Minibinder variants against a phosphoribosyltransferase domain-containing protein

The target was a phosphoribosyltransferase domain-containing protein, possibly a single domain of it. Its site comprised a short strand, several loops and parts of the surrounding helices, and the binder was a 65-residue protein with two helices and four strands. All structures and outcomes here were predicted by computation, and none was measured.

Target sequence: MRFRDRAEAGRELAGVLSDLRDQGVLVDPLVLALPRGGIAVAEPVARALGAPLDVLVVRKIGAPHHQEFAVGALVADDPPLFDAHSLGLLGLTEESMAPAVERERRELRRREQRYRGDRPAPDPAGRTVIVVDDGLATGATARAALRHVRRRRPAHLVLAVPVGAPDSLDLLADEADTIVCPYRPVGFSAVGQWYEDFEQLTDDEVVAALQLHRA

Starting binder: MEIELVNPDGVSEEDVEHIVELTKELLEKSPELRKTYLKFIGPSDPDLDIYVYVNKKGIAYIEFR

Structure prediction before any mutation:
Amino acid sequence: MRFRDRAEAGRELAGVLSDLRDQGVLVDPLVLALPRGGIAVAEPVARALGAPLDVLVVRKIGAPHHQEFAVGALVADDPPLFDAHSLGLLGLTEESMAPAVERERRELRRREQRYRGDRPAPDPAGRTVIVVDDGLATGATARAALRHVRRRRPAHLVLAVPVGAPDSLDLLADEADTIVCPYRPVGFSAVGQWYEDFEQLTDDEVVAALQLHRA
Amino acid sequence: MEIELVNPDGVSEEDVEHIVELTKELLEKSPELRKTYLKFIGPSDPDLDIYVYVNKKGIAYIEFR
């Protein structure tokens, strides 16, 4: 089985989430998309729920001598979340990463400004927060996002992805209160495997979607 | 080593080739990495996320997101 595109996957995900809302599970919902691809999945969800939509930007931290190799992640003003295994392989410490963290935090703020402008980030407190991506491979980006939202004291924290690696979903079980993932194929190797059309979205497409569904 | 590219069309040939070569080098130097997901950042686009997964048959899937 393969989705035609992210919009179709989002509509299927929206159907499942609408059933939960009808059962009274989703109080005062807020949809947070993991850009860029997650916005196309999240838009049908937000529309179906009548919920505000915003982005939650997660920025990766590259290793000093191999900037393409990610060893951590940054979200909002949270402390960096490092992968201890990756740091160990490269002989790095969290302390040694401080200059890279500072650079990546500046870039994180630039990207947040690009998508949100001067609008404040939405407040998760007391709401049902639904974190949405187009799929879950490693879960590292989702874990950083979920931990950030959890610190903001939502009433209920949902991770919603159309498709995901079974082992990664199991590892995230404690990071969310509910995980909605209709397809957990045993032969999962990549998210795009499950989409016929999986082109990269542009920043302009993200901004356009947010303008239509302001948080 | 067999490589499967997922969603490469929006990425330059040069960047795809660079990531393919980097993946082969890392997996040769550290074969234990075949048991984990590797994560890269786009060489020309820092907002491009790249994931590498090696399946049980030894095929490396390189996905551009």
């Amino acid at each position: 089985m393969r989705f035609r595109d992210r919009a179709e996957a989002g509509r299927e995900l929206a159907g499942v989430l609408s059933d939960l809302r009808d059962q009274g599970v989703l109080v005062d919902p807020l949809v947070l998309a993991l850009p860029r691809g997650g916005i196309a999945v999240a838009e049908p969800v937000a529309r179906a729920l009548g919920a505000p939509l915003d982005v939650l930007v997660v920025r990766k931290i590259g290793a000093p001598h191999h900037q393409e190799f990610a060893v951590g992640a940054l979200v909002a003003d949270d402390p960096p979340l490092f992968d201890a295994h990756s740091l160990g392989l490269l002989g790095l410490t969290e302390e040694s990463m401080a200059p890279a963290v500072e650079r990546e935090r500046r870039e994180l703020r630039r990207r947040e400004q690009r998508y949100r402008g001067d609008r404040p980030a939405p407040d998760p407190a007391g709401r049902t927060v639904i974190v949405v991506d187009d799929g879950l491979a490693t879960g590292a980006t989702a874990r950083a996002a979920l931990r950030h939202v959890r610190r903001r004291r939502p009433a209920h924290l949902v991770l919603a992805v159309p498709v995901g690696a079974p082992d990664s979903l199991d590892l995230l079980a404690d990071e969310a209160d509910t995980i909605v993932c209709p397809y957990r194929p045993v032969g999962f190797s990549a998210v795009g495997q499950w989409y016929e059309d999986f082109e990269q979205l542009t920043d302009d497409e993200v901004v356009a979607a947010l303008q239509l569904h302001r948080a | 080593m067999e490589i499967e590219l997922v969603n490469p069309d929006g990425v330059s040939e040069e960047d795809v080739e660079h990531i393919v070569e980097l993946t082969k080098e890392l997996l040769e130097k550290s074969p234990e990495l075949r048991k984990t997901y590797l994560k890269f950042i786009g060489p020309s686009d820092p907002d491009l996320d790249i994931y590498v997964y090696v399946n049980k048959k030894g095929i490396a899937y390189i996905e551009f997101r």

In the starting model, binder strand 2 made backbone hydrogen bonds with target Glu68 and Ala70, strand 3 met target Lys60 and Thr138, and strand 4 lay against target Ser189 to Gly192. Each candidate was made from and compared with the baseline, the best design up to that point.

With F40G+I41V in strand 2, the modelled interface deteriorated. Binder Phe40 had rested against target Glu68 and Phe69, while Ile41 had touched target Lys60 and paired with the Glu68 backbone. The candidate could not be placed reliably. Smaller side chains or a more flexible strand may have been responsible.

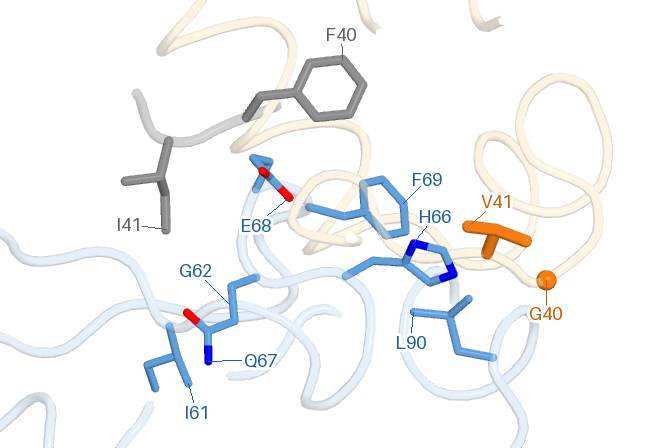
F40G+I41V is overlaid on the earlier pose near target Glu68 and Phe69, with old side chains gray, new ones orange and target residues blue. Throughout, dashed lines are the polar contacts of just the one model drawn; only those that persist from model to model count as bonds in the text.

D49W+F64D came out behind in the prediction. Binder Asp49 in strand 3 had formed a salt bridge with target Lys60, and the Phe64 backbone in strand 4 had hydrogen-bonded to target Gln200. Tryptophan cannot form that bridge, but no dependable pose emerged, and either edit could have contributed.

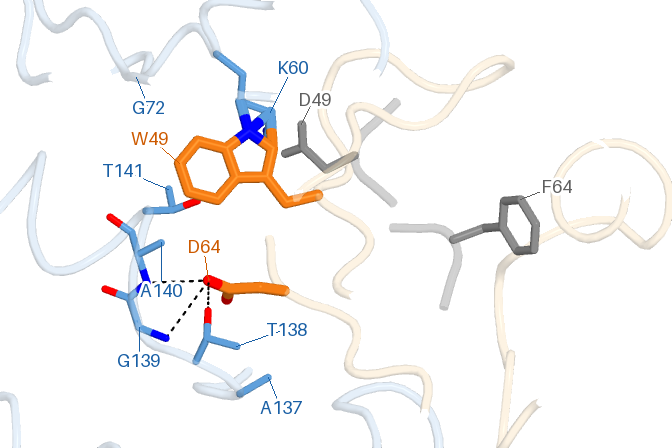
D49W+F64D is shown with target Lys60 and Ala137 to Thr141.

F40R left the prediction about level and was not kept. Arginine made no steady contact in place of the ring's packing on target Glu68 and Phe69. Elsewhere, a backbone bond to target Ala70 disappeared while binder Lys35 gained a salt bridge to target Asp167, among other shifts that may have cancelled out.

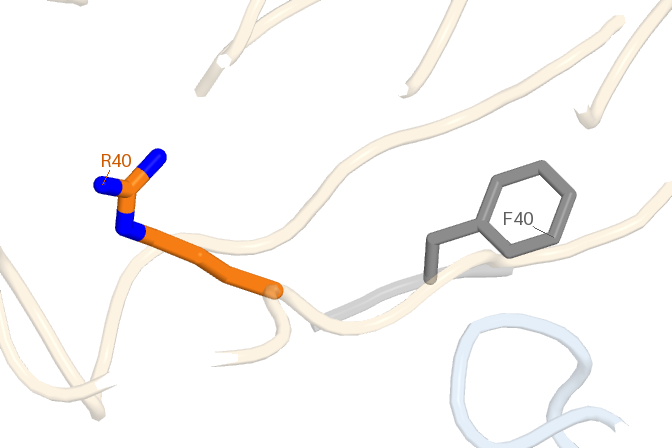
F40R is shown with the old binder laid onto the new pose and no target residue close enough to draw.

P46G+E63D gave a predicted loss. Binder Pro46, in a loop, had only grazed target Arg59, whereas Glu63 in strand 4 had hydrogen-bonded to the backbone of target Val191 and Gly192. The new pose was uncertain, and the effects of a looser loop and a shorter acid could not be separated.

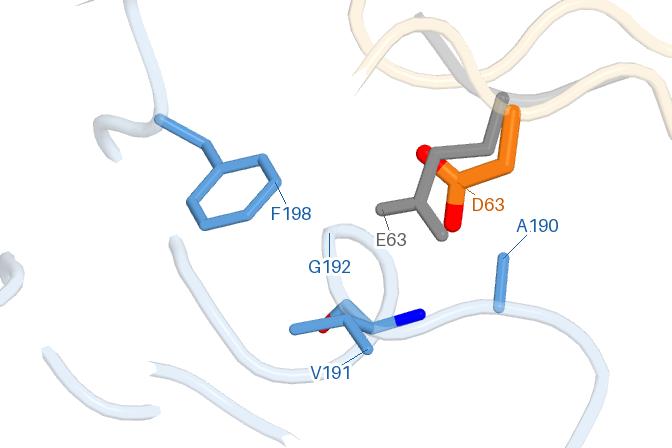
E63D is overlaid on the earlier pose beside target Ala190, Val191 and Gly192.

G10R made no appreciable difference. The binder's loop glycine had brushed target Gln200, and arginine formed a salt bridge with target Glu199. A charge pair at the rim may be worth little in competition with water. The baseline stayed as it was.

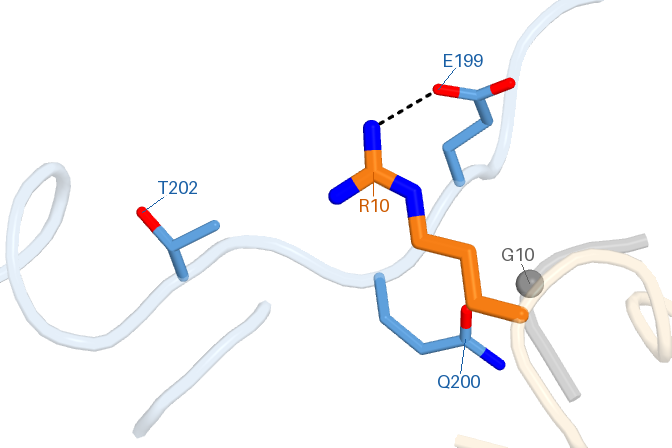
G10R appears with target Glu199, Gln200 and Thr202.

The modelled interface deteriorated under V6N+E32F. Binder Val6 in strand 1 had packed against target Ala190 and Gly192, and Glu32 in helix 2 had scarcely reached target Leu89. Polar asparagine may have suited the small nonpolar contact poorly, though the paired edits and an unreliable pose left that open.

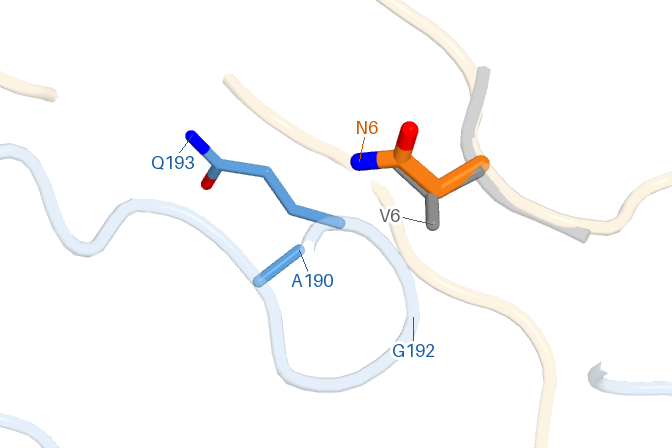
V6N is shown beside target Ala190, Gly192 and Gln193.

I19K, in helix 1, brought a predicted loss. Binder Ile19 had leaned on target Glu68, and although lysine offered an opposite charge, no convincing complex resulted. The isoleucine's nonpolar bulk may have mattered for that contact or for the binder's own fold.

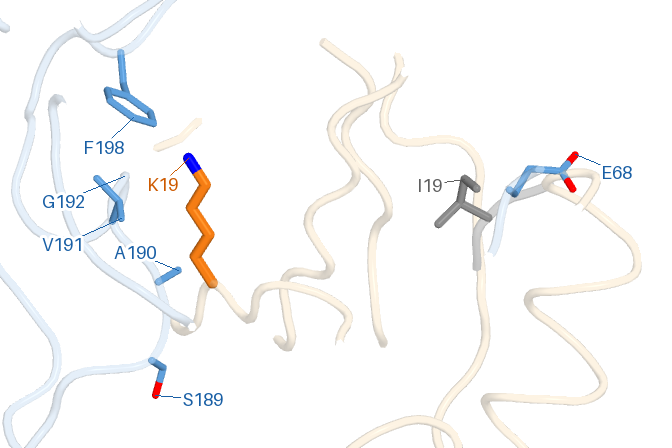
I19K is overlaid on the earlier pose, with target Glu68 and Ser189 to Gly192 drawn.

D49S fell behind in the prediction. It removed the charge that had paired with target Lys60, and the binder no longer settled into a clear position. As a lone edit, it suggested that this salt bridge helped anchor strand 3.

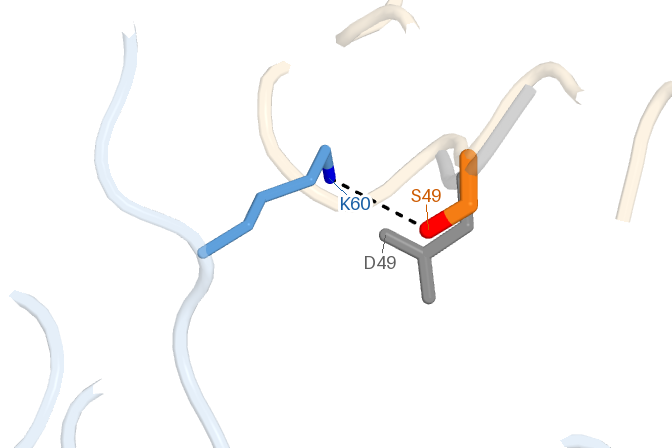
D49S is shown with target Lys60.

Y51E produced a large predicted gain and became the baseline. Binder Tyr51 in strand 3 had hydrogen-bonded to target Lys60 and packed against Thr138. Glutamate kept the packing and hydrogen-bonded to Thr138 instead, while binder Leu22 and Leu26 picked up target Glu68 and Phe69. A carboxylate accepts hydrogen bonds well and probably suited this loop better than a bulky ring.

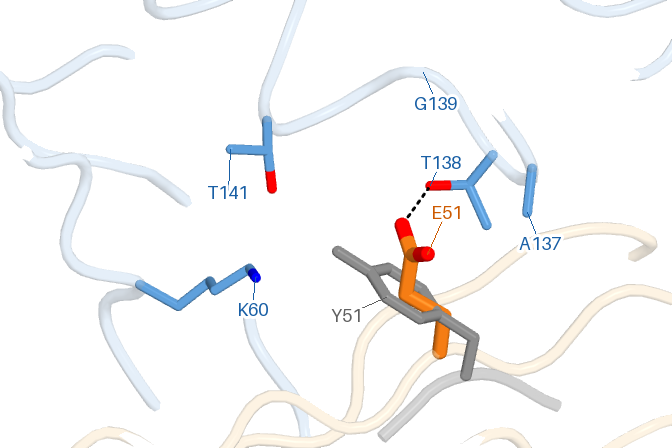
Y51E appears with target Lys60, Ala137, Thr138 and Gly139.

With P46W+D47E, the modelled interface deteriorated sharply. Tryptophan lay against target Arg36, Gln200 and Thr202, replacing proline's backbone bond to target Arg59. Binder Glu47 kept salt bridges to target Arg59 and Arg111 but not Arg110, and binder Asp45 lost its bridge to target Arg36. The added packing apparently could not offset the disturbed charge pairs of this loop.

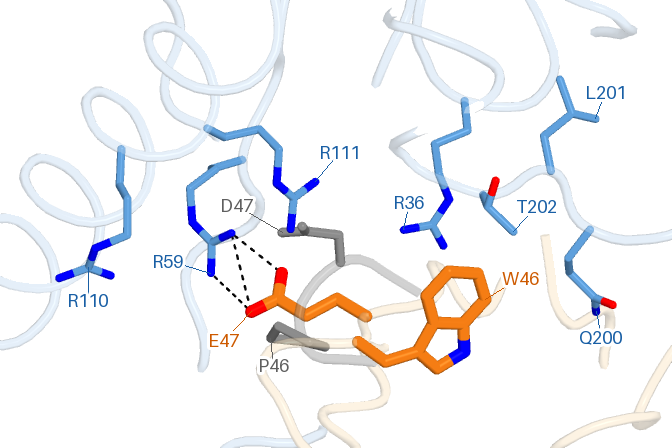
P46W+D47E is shown among target Arg36, Arg59, Arg110, Arg111 and Gln200.

H18R was about neutral in the prediction and was not carried forward. In helix 1, histidine's hydrogen bond to target Glu68 became a salt bridge, with the packing retained. Either side chain seemed an adequate partner for that acid.

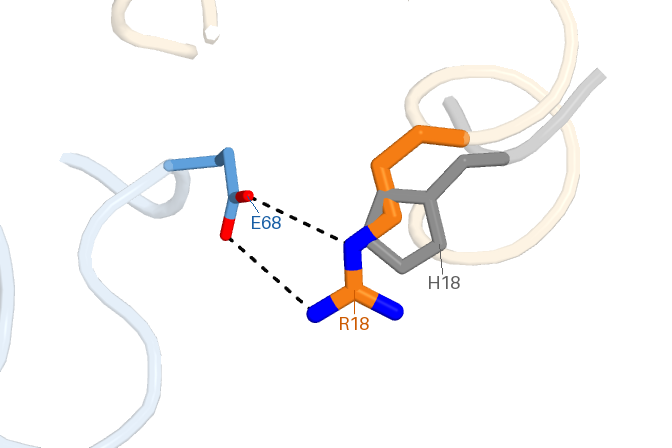
H18R is shown next to target Glu68.

A large predicted loss followed E63V. Binder Glu63 had packed against target Ala190 and Val191 and bonded to the backbone of Val191 and Gly192. Valine's side chain cannot accept hydrogen bonds, which plausibly explained why the candidate had no trustworthy pose.

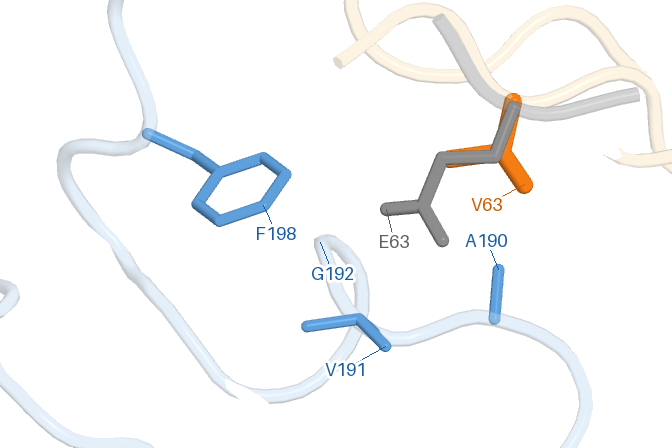
E63V appears with target Ala190, Val191, Gly192 and Phe198.

E51D came out behind in the prediction. Aspartate still touched target Thr138 but lost the hydrogen bond to it. The charge was unchanged, so the reach of glutamate's extra methylene appeared to matter.

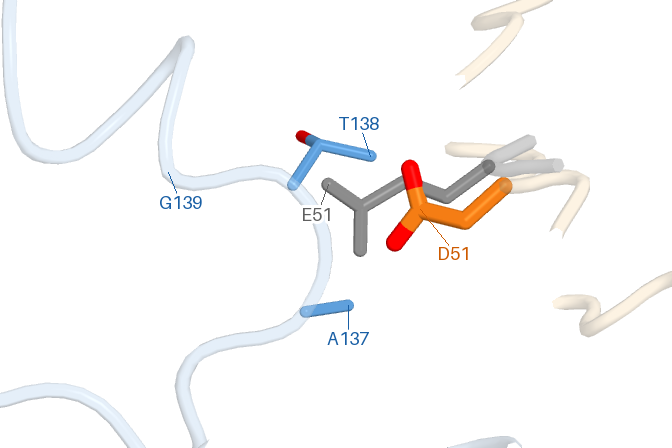
E51D is shown beside target Ala137, Thr138 and Gly139.

F40L improved the modelled interface and joined Y51E in the baseline. By this stage binder Phe40 had no steady target contact, and neither did leucine. However, binder Ile41 gained packing on target Glu68, and binder Glu51 added a bond to the backbone of target Thr138. The benefit was presumably indirect, perhaps through the seating of strand 2.

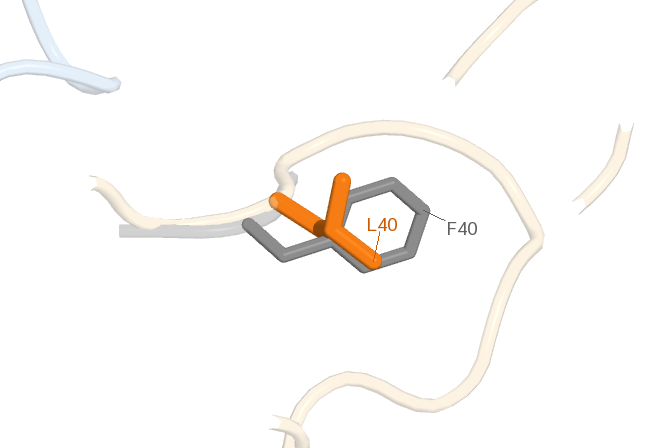
F40L is shown with no target residue near enough to draw.

For E51S, the result was a predicted loss. Serine kept none of glutamate's hydrogen bonds or packing with target Thr138, and binder Leu26 left target Phe69. Together with tyrosine and aspartate, it suggested that the position needed both length and a carboxylate.

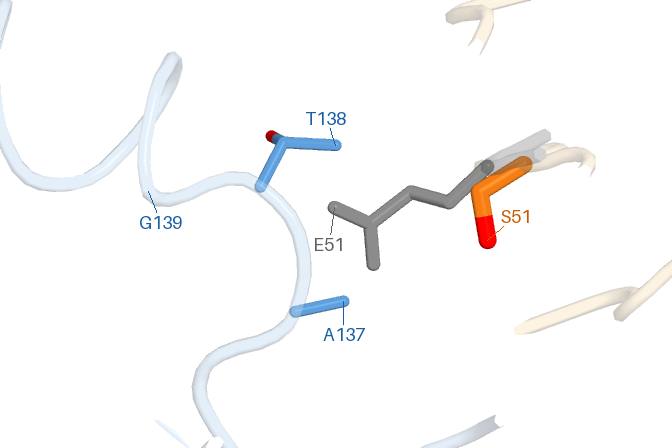
E51S appears with target Ala137, Thr138 and Gly139.

Y53L+E63D finished about even with the baseline and was not adopted. Binder Tyr53 in strand 3 had touched target Ala137, Ala165, Phe188 and Ser189 and hydrogen-bonded to Asp167, while leucine retained only Ser189. Binder Asp63 preserved the bonds to the backbone of target Val191 and Gly192. The ring thus seemed dispensable and the shorter acid tolerable, at least in this combination.

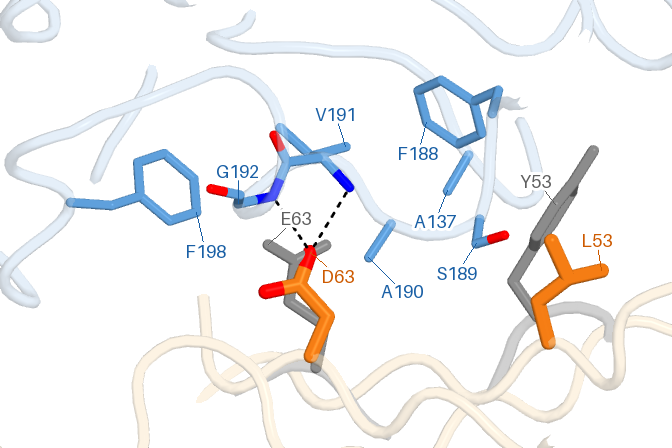
Y53L+E63D is shown with target Ala137 and Phe188 to Gly192.

Y37G+K39D came out ahead in the prediction and was kept. In the baseline, binder loop residue Tyr37 had contacted target Lys60 and paired with the Ala70 backbone. Binder Lys39 in strand 2 had paired with the backbone of target Glu68 and bridged to Glu104, but sat near the like charge of target Arg59. Afterward, Gly37 made almost no contact, while Asp39 took up the Ala70 pairing, a salt bridge to target Lys60 and a hydrogen bond to target Thr138. Binder Lys29 and Ser30 also reached target Leu89, although binder Glu51 lost part of its hold on Thr138. An acid plausibly suited this basic patch better, but neither edit was tested alone.

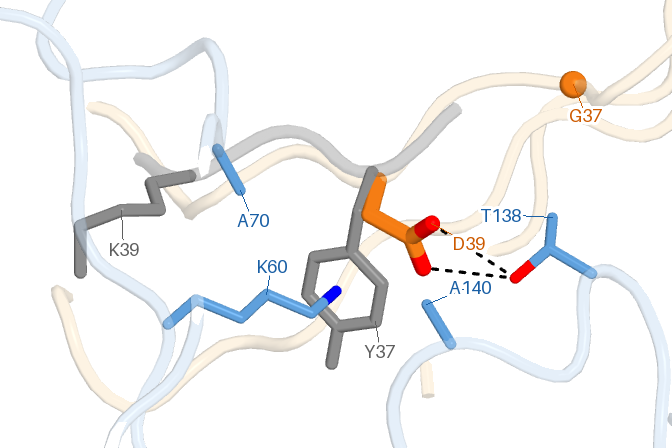
Y37G+K39D is shown with the old binder laid onto the new pose, near target Lys60, Ala70, Thr138 and Ala140.

The best design overall carried Y37G+K39D+F40L+Y51E. It came out far ahead of the start in the prediction, and its interface was modelled with confidence.

Final binder: MEIELVNPDGVSEEDVEHIVELTKELLEKSPELRKTGLDLIGPSDPDLDIEVYVNKKGIAYIEFR

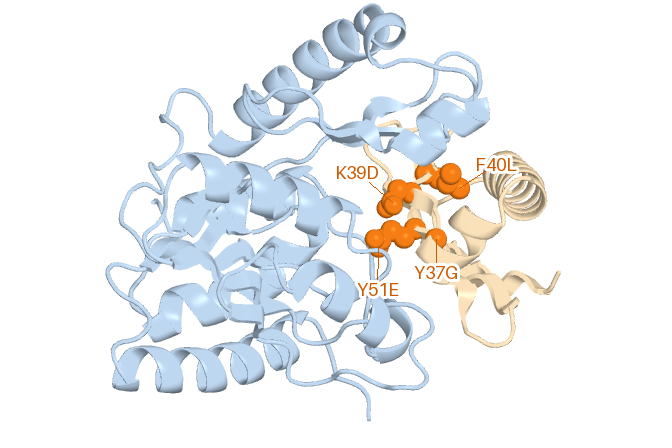
The whole final complex is shown with the target pale blue, the binder pale orange and side chains that differ from the start as orange spheres.

Overall, the predictions favored a binder with well-placed acids. The clearest preferences were glutamate at 51 to reach target Thr138, aspartate at 49 for target Lys60, and a carboxylate at 63 for the backbone of target Val191 and Gly192. Paired edits gave less direct support to binder Asp39 beside target Lys60, binder Pro46 and Asp47 facing the target's arginines, and binder Val6 against target Ala190.

Around target Glu68 to Ala70, the favored arrangement was backbone pairing with strand 2, with leucine at binder position 40 and isoleucines retained at 19 and 41. The predictions argued against removing the acids at 49 and 63, a short or aromatic side chain at 51, lysine at 19, shrinking 40 and 41 together, and enlarging 46 and 47 together. Extra salt bridges from positions 10 and 18 offered no predicted gain.